User: How does this nanobody sit on its target, a DUF6894 domain-containing protein from Microvirga?

Target: MRRFYFDVLDGDSFTRDDEGLELEDLNAAEAMAVGAAAEIGQYNLPKRLSPEICVRVRDEQGEPVLSVAVAMTVRRKTCADA

Starting nanobody: EVQLLESGGGEVQPGGSLRLSCAASGFTSPIGMDSWYRQAPGKQREWVSIIFKSGDTDYAESVKGRFTISRDNAKNTLYLQMSSLRAEDTAVYYCARTEFILLPDGSWSISYYWGQGTLVTVKP

Structure prediction before any mutation:
């Protein structure tokens, strides 16, 4: 059992996870990070306050072990562009 | 603040079924996820299942196809329907909630909530 910390980077805003969550292994931490990034991104990316949400996972030693990023890009096209 | 209370644990025969409930009370965020974890005697706690506010679900491989997580938003209650139970499913089952709150300064607050657990025993 390992403790993982899920920091959130939302544009220039950084949120440090000081509590963390005990999980079985890195696969479990990845599943949690993917879900968190998707949930936060679904809520906040449409507001267009930042182009990207990143969840950075740290282990108990403070070492980064993975990150998950979700971004939204809007591209406009017209028939004249063809 | 969220408080979580599990119920529905008990003894069951192999191949049997149980439905666990987790009642939540207190303030909630629109952003987050609900999960089930379990801890067998002498073992580490392991993740079992997750449901997101969007309704998407995921399961640990060991329970996929046998367990179903669901949520009744009107009752603010999380469920775990367990079927085809096996001896290795014997554990204390915990519900958990992770909430994210966007603060006025643009940062996020991250909160983790845990229930007290309910015992499931699958007898040979």
């Amino acid at each position: 059992m390992r403790r993982f910390y899920f920091d959130v980077l939302d544009g220039d805003s950084f949120t440090r996870d000081d509590e963390g969550l005990e999980l079985e292994d890195l696969n479990a931490a990845e599943a949690m990070a993917v879900g968190a990034a998707a949930e936060i991104g679904q809520y906040n990316l449409p507001k267009r306050l930042s182009p990207e949400i990143c969840v950075r996972v740290r282990d108990e030693q403070g070492e980064p072990v993975l990150s998950v990023a979700v971004a939204m890009t809007v591209r406009r096209k017209t028939c004249a562009d063809a | 603040e969220v408080q979580l209370l599990e119920s529905g644990g008990g003894e069951v025969q192999p191949g049997g079924s149980l439905r666990l409930s987790c009642a939540a009370s207190g303030f909630t965020s629109p952003i987050g996820m609900d999960s089930w974890y379990r801890q067998a005697p002498g073992k580490q706690r392991e993740w079992v299942s997750i449901i997101f506010k969007s309704g998407d679900t995921d399961y640990a491989e060991s329970v996929k196809g046998r367990f179903t997580i669901s949520r009744d938003n009107a009752k603010n209650t999380l469920y775990l329907q367990m079927s085809s139970l096996r001896a290795e499913d014997t554990a204390v089952y915990y519900c958990a909630r992770t909430e994210f709150i966007l603060l006025p300064d643009g940062s996020w607050s991250i909160s983790y909530y845990w229930g007290q657990g309910t015992l499931v025993t699958v007898k040979p």

Expert: Numbering sequentially along each chain, the binder's CDR1 and CDR2 loops cover a target helix from Met32 to Tyr43. In CDR3, Trp108 hydrogen-bonds to target Asp10 and Thr15, and Tyr112 to target Asp17. Every structure and binding verdict here is computed, not measured.

User: Any binding penalty from changing binder aspartate 34, which has no steady target contact, to methionine?

Expert: None predicted, and no bonus either. Methionine also finds no lasting partner, so the starting design remains the current lead.

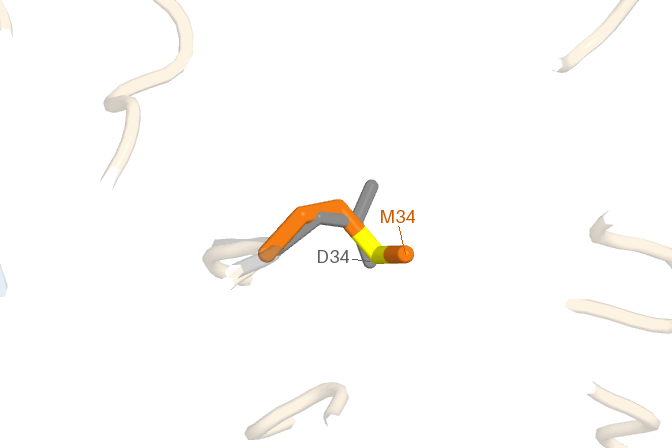
Aspartate 34 to methionine, with no target residue nearby; close-ups show old side chains gray, new ones orange and target residues blue. In every panel, a dashed line is a polar contact in that particular model; a bond that most other predictions lack is treated as absent in the text.

User: Lysine 53 and isoleucine 110 to tyrosine, tyrosine 112 to asparagine: keep or toss? The first grazes target Glu39; the others touch target Asp17.

Expert: Toss; predicted binding is far worse. No reliable pose emerges, so contacts cannot explain why.

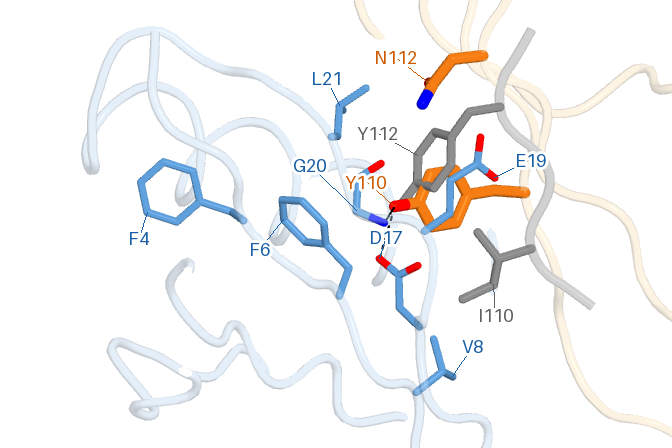
Isoleucine 110 to tyrosine and tyrosine 112 to asparagine, with target Val8, Asp17 and Leu21.

User: Serine 54 brushes target Glu39. Tag its alanine mutant: better, worse or tie.

Expert: A predicted tie. Alanine brushes the same residue, suggesting the hydroxyl contributes little.

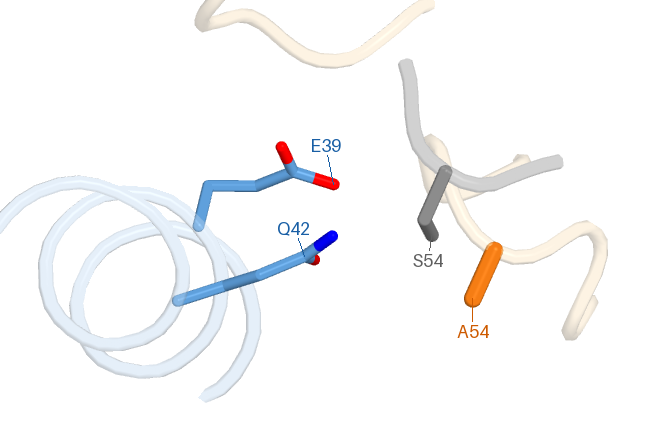
Serine 54 to alanine, with target Glu39 and Gln42.

User: Isoleucine 50, in CDR2, rests against target Met32. Is binding worse or better with methionine?

Expert: Better, as modelled, making this the current lead. Met50 keeps that contact, while binder Tyr37 gains a hydrogen bond to the target's Glu22 backbone. A flexible, unbranched chain may let the framework settle differently.

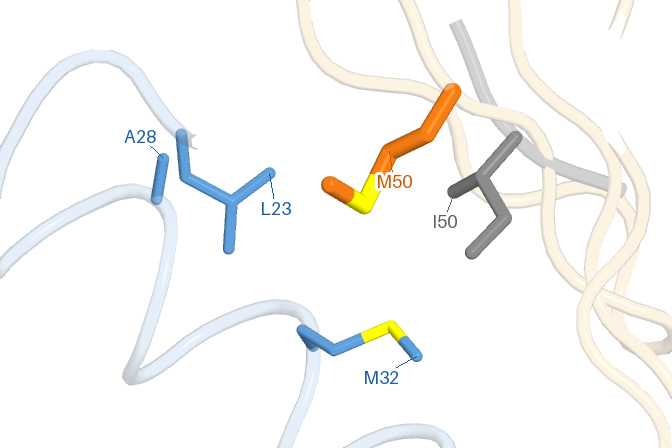
Isoleucine 50 to methionine, with target Leu23, Ala28 and Met32.

User: Would methionine 33 to phenylalanine, serine 54 to asparagine and phenylalanine 100 to tyrosine leave binding unaffected? Met33 touches target Met32 and Ala36, Ser54 nothing steadily, and Phe100 target Val8, Ala36 and Ile40.

Expert: No, predicted binding drops. Position 33 loses target Ala36 and position 100 loses target Val8. Poorer nonpolar packing is plausible, though no substitution is isolated.

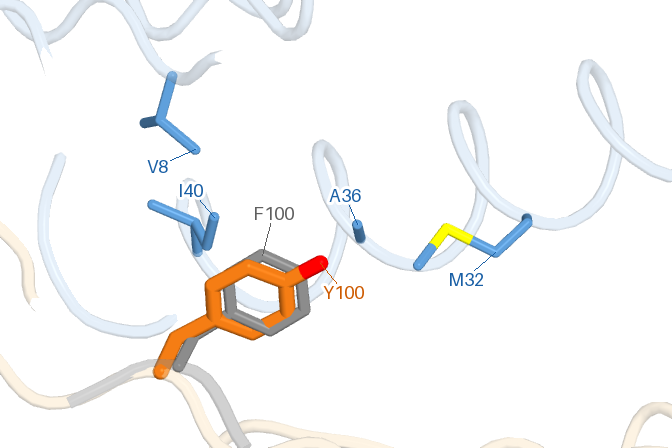
Phenylalanine 100 to tyrosine, with target Val8, Met32, Ala36 and Ile40.

User: Lysine 53 now lies against target Glu39, with a backbone hydrogen bond. Any penalty from glutamine?

Expert: Yes, a predicted penalty. The bond survives but the packing goes, and losing positive charge beside an acid may also hurt.

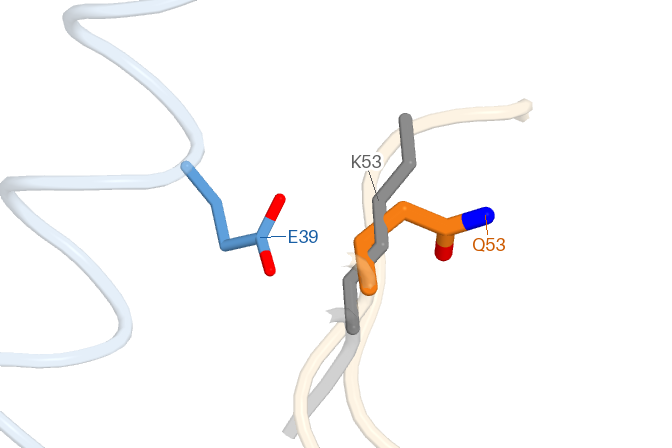
Lysine 53 to glutamine, with target Glu39.

User: Isoleucine 110 contacts target Val8, Thr15 and Asp17. Threonine there: keep or toss?

Expert: Toss; modelled binding worsens. Threonine only skims target Phe6 and Val8, probably being too small and polar to fill the space.

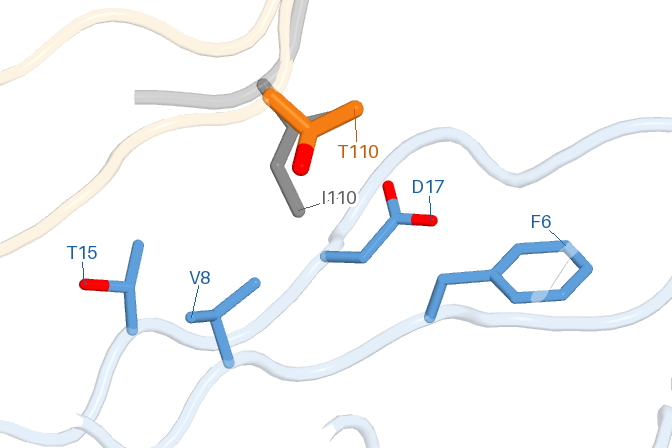
Isoleucine 110 to threonine, with target Phe6, Val8, Thr15 and Asp17.

User: Besides bonding to target Asp17, tyrosine 112 lies along target Glu19, Gly20 and Leu21. Is lysine better, worse or a tie?

Expert: Far worse, by prediction. Lysine forms a salt bridge with target Asp17 but loses packing against it and Gly20. Charge pairing apparently cannot replace the ring's fit.

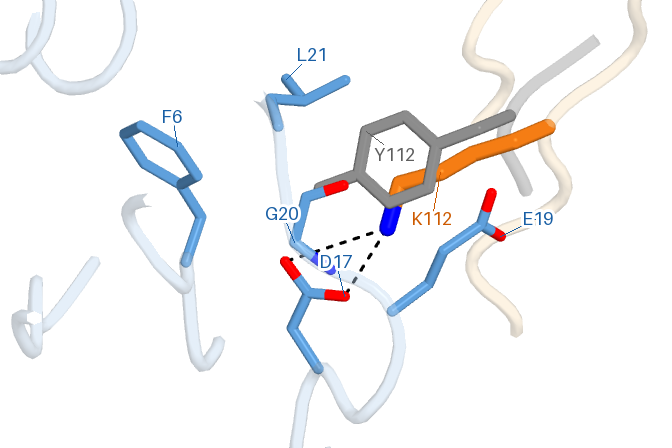
Tyrosine 112 to lysine, with target Asp17, Glu19, Gly20 and Leu21.

User: Is binding worse or better with lysine 53 to tyrosine, threonine 98 to aspartate and tyrosine 112 to glutamine? They touch the target's Glu39, Met32 and Asp17 loop, respectively.

Expert: Far worse in the prediction, with no trustworthy pose to inspect. Losing Tyr112 is one suspect among three.

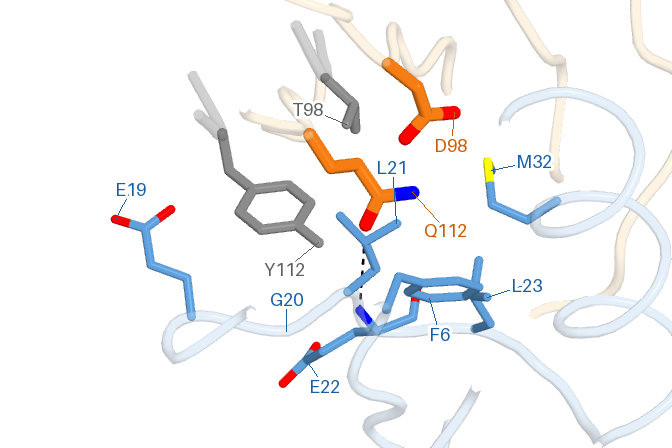
Tyrosine 112 to glutamine and threonine 98 to aspartate, with target Glu19, Leu21 and Met32.

User: Is it true that changing only threonine 98, against target Met32, to serine leaves binding unaffected?

Expert: No, binding is expected to drop. Serine hardly reaches target Leu21 and Met32, suggesting threonine's methyl group supplies useful packing.

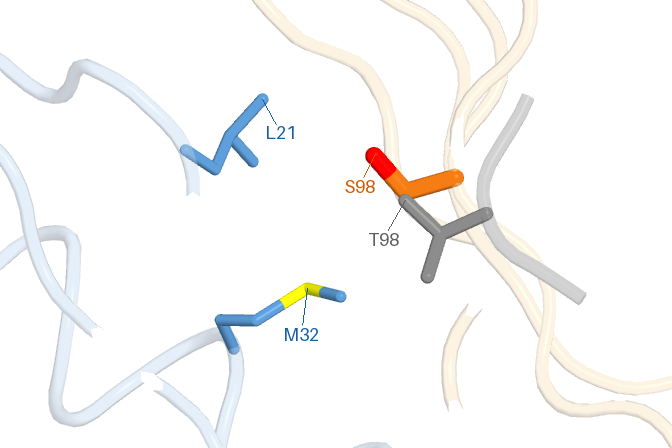
Threonine 98 to serine, with target Leu21 and Met32.

User: Any penalty from lysine 53 to glutamine, aspartate 58 to histidine and serine 109 to arginine? Lys53 meets target Glu39, Asp58 grazes target Ala28 and Ala31, and Ser109 grazes target Thr15.

Expert: None; it's a large predicted bonus, and this becomes the current lead. His58 and Met50 now press against target Ala31, Gln53 holds target Glu39, and Arg109 only brushes target Thr15. Since Gln53 alone hurts, the gain presumably comes from the other substitutions or the combination.

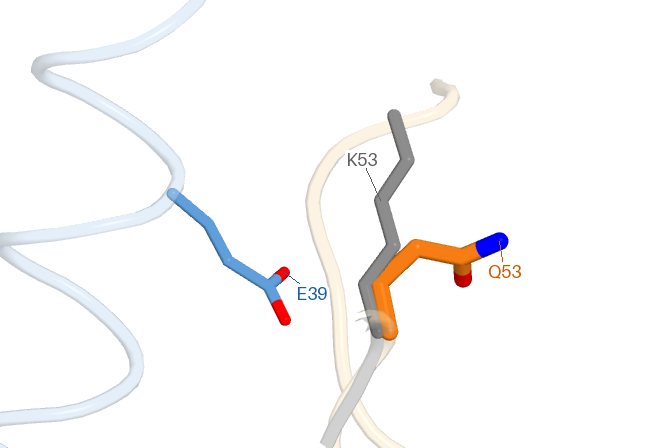
Lysine 53 to glutamine, with target Glu39.

User: Methionine 33, in CDR1, leans on target Met32. Proline there: keep or toss?

Expert: Keep; predicted binding improves, so Pro33 joins the current lead. The unchanged contacts don't explain it, though proline may stiffen the loop in a useful shape.

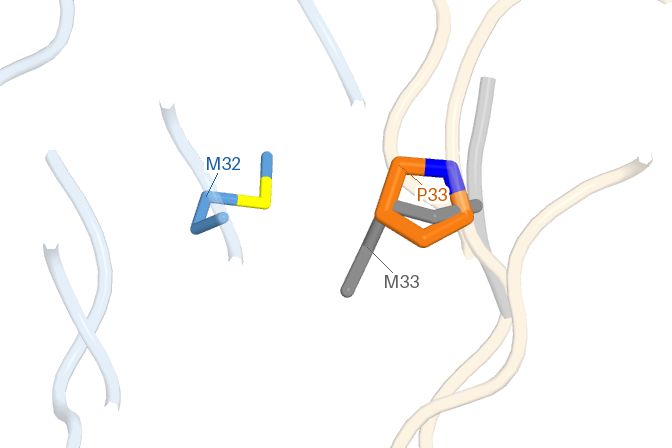
Methionine 33 to proline, with target Met32.

User: Serine 107 skims target Ser13 and Thr15. Tag the threonine mutant: better, worse or tie.

Expert: Tie, as computed. The same faint contacts remain, so the extra methyl seems to add nothing.

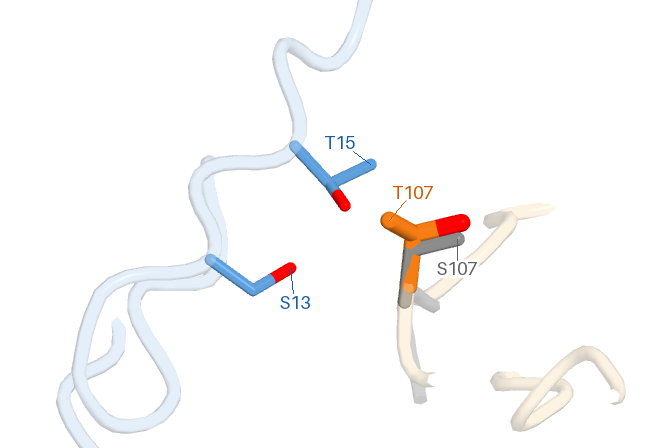
Serine 107 to threonine, with target Ser13 and Thr15.

User: Worse or better with proline 30 to isoleucine, phenylalanine 52 to methionine and leucine 102 to histidine? On the target, the first touches Tyr43, the second spans Ala31, Met32, Gly35 and Glu39, and the third grazes Asn44 and Lys47.

Expert: Worse, by prediction. Ile30 and His102 touch target Tyr43, but Met52 retains only target Ala31, and binder Ile31 loses its helix packing. The missing ring may contribute.

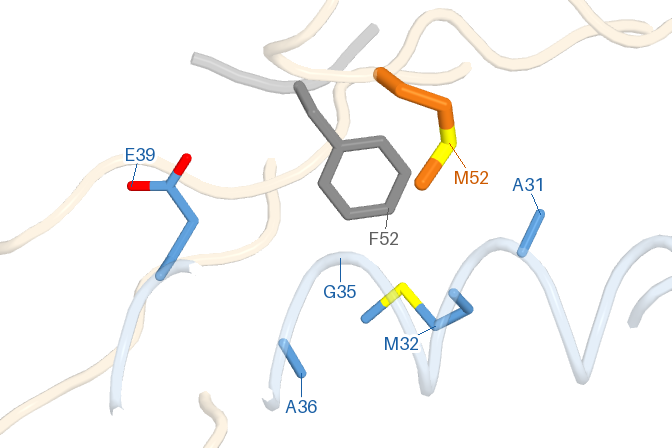
Phenylalanine 52 to methionine, with target Ala31, Met32, Gly35 and Glu39.

User: Is binding unaffected by phenylalanine 52 to alanine, glycine 106 to lysine and isoleucine 110 to valine? Phe52 covers that helix, Gly106 skims target Asp10 and Ser13, and Ile110 meets target Val8 and Asp17.

Expert: No, predicted binding falls sharply. Ala52 and Lys106 scarcely reach the target, Val110 loses target Val8, and binder Ile31 again loses its packing. Shrinking two hydrophobic side chains probably loosens the fit.

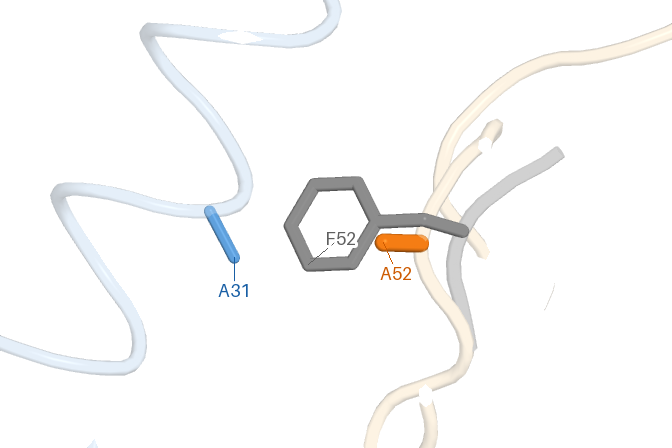
Phenylalanine 52 to alanine, with target Ala31 and the old binder overlaid on the new pose.

User: Any penalty from isoleucine 31 to glutamate, threonine 98 to arginine and tyrosine 112 to aspartate? On the target, the first contacts Glu39, Ile40 and Tyr43, the second Met32, and the third the Asp17 loop.

Expert: Yes, a large predicted one. Arg98 gains a salt bridge to target Asp17, but Glu31 merely grazes target Glu39, and Asp112 sits near target Glu19. Lost packing and charge repulsion likely outweigh the bridge.

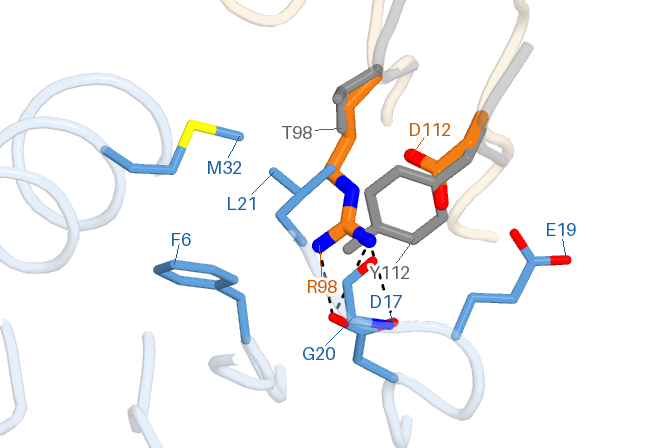
Tyrosine 112 to aspartate and threonine 98 to arginine, with target Asp17, Glu19 and Met32.

User: Glutamate 99 has no stable target contact. Aspartate there: keep or toss?

Expert: Either; predicted binding is about the same, probably because aspartate makes no steady contact either. The current lead keeps glutamate.

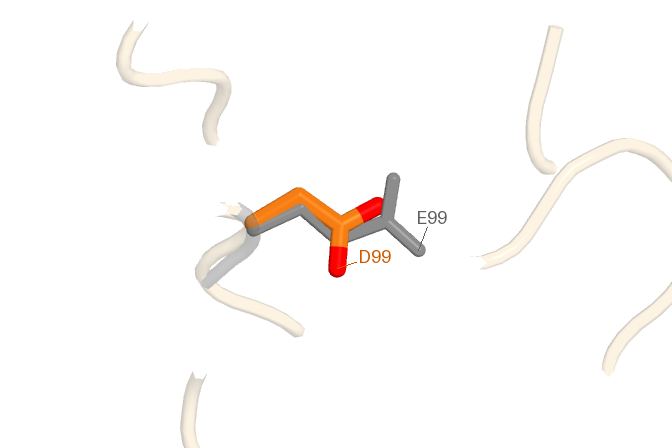
Glutamate 99 to aspartate, with no target residue close enough to draw.

User: Better, worse or tie for isoleucine 31 and leucine 102 to tyrosine, plus threonine 98 to valine? Ile31 and Thr98 lie against the target helix, while Leu102 brushes it.

Expert: Far worse, as modelled. Val98 and Tyr102 keep similar contacts, but Tyr31 only skims target Glu39. Its ring may be too bulky for isoleucine's place, though that change isn't isolated.

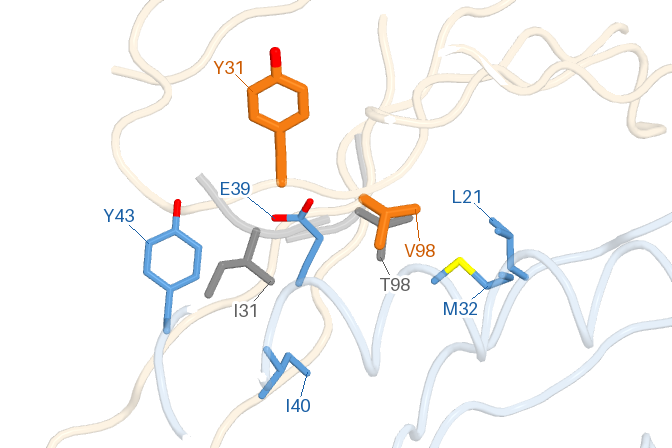
Isoleucine 31 to tyrosine and threonine 98 to valine, with target Met32, Glu39, Ile40 and Tyr43.

User: Worse or better with phenylalanine 100 to tyrosine, isoleucine 110 to leucine and tyrosine 112 to phenylalanine? Phe100 touches target Val8, Met32, Ala36 and Ile40, Ile110 meets target Val8 and Asp17, and Tyr112 bonds to that aspartate.

Expert: Predicted binding is far worse. Phe112 lacks the hydrogen bond, Tyr100 loses target Val8 and Met32, Leu110 shifts to target Phe6, Met32 and Ala36, and binder Ile31 loses its packing. Together, even conservative substitutions seem to disturb the fit.

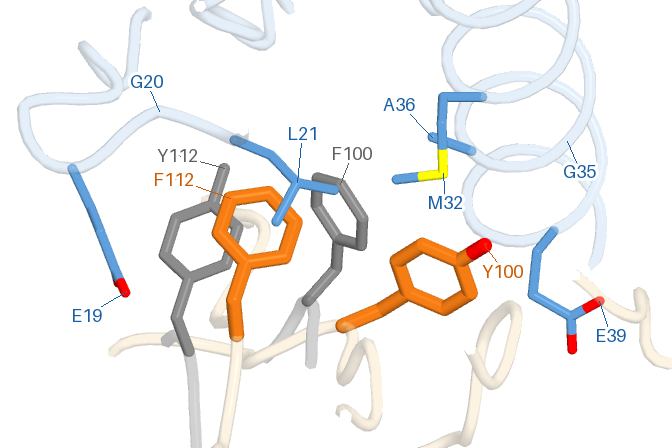
Tyrosine 112 to phenylalanine and phenylalanine 100 to tyrosine, with target Glu19, Leu21, Ala36 and Glu39.

User: Which design comes out best, and what does this target want?

Expert: The current lead, predicted to bind far better than the start: EVQLLESGGGEVQPGGSLRLSCAASGFTSPIGPDSWYRQAPGKQREWVSMIFQSGDTHYAESVKGRFTISRDNAKNTLYLQMSSLRAEDTAVYYCARTEFILLPDGSWRISYYWGQGTLVTVKP

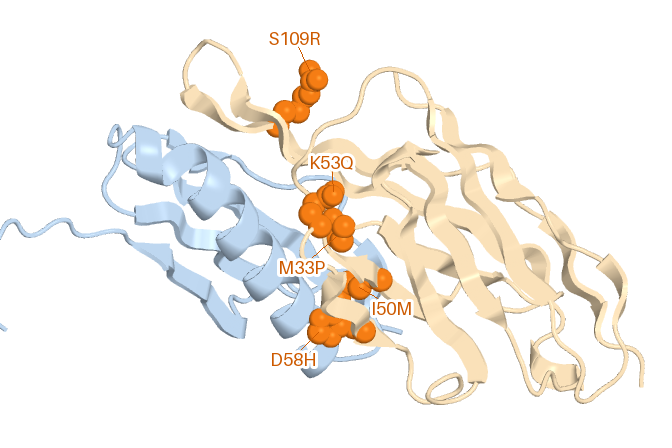
The final complex, with target pale blue, binder pale orange and substituted side chains as orange spheres.

It carries Pro33 and Met50, each favored individually, plus Gln53, His58 and Arg109, favored as a group.

Against the target helix, the predictions favor closely fitted nonpolar groups on the binder: branched Ile31, aromatic Phe52 and Phe100, and the methyl of Thr98. Evidence for the first three comes only from combined substitutions. Beside the target's Asp17 loop, they favor hydrophobic Ile110 and the hydrogen-bonding ring of Tyr112. Binder Trp108 bridges the target's strands and helix, though no mutant tests it.

They argue against shrinking binder positions 52, 98 or 110, putting acids near target Glu19 or Glu39, and trading close packing for a salt bridge.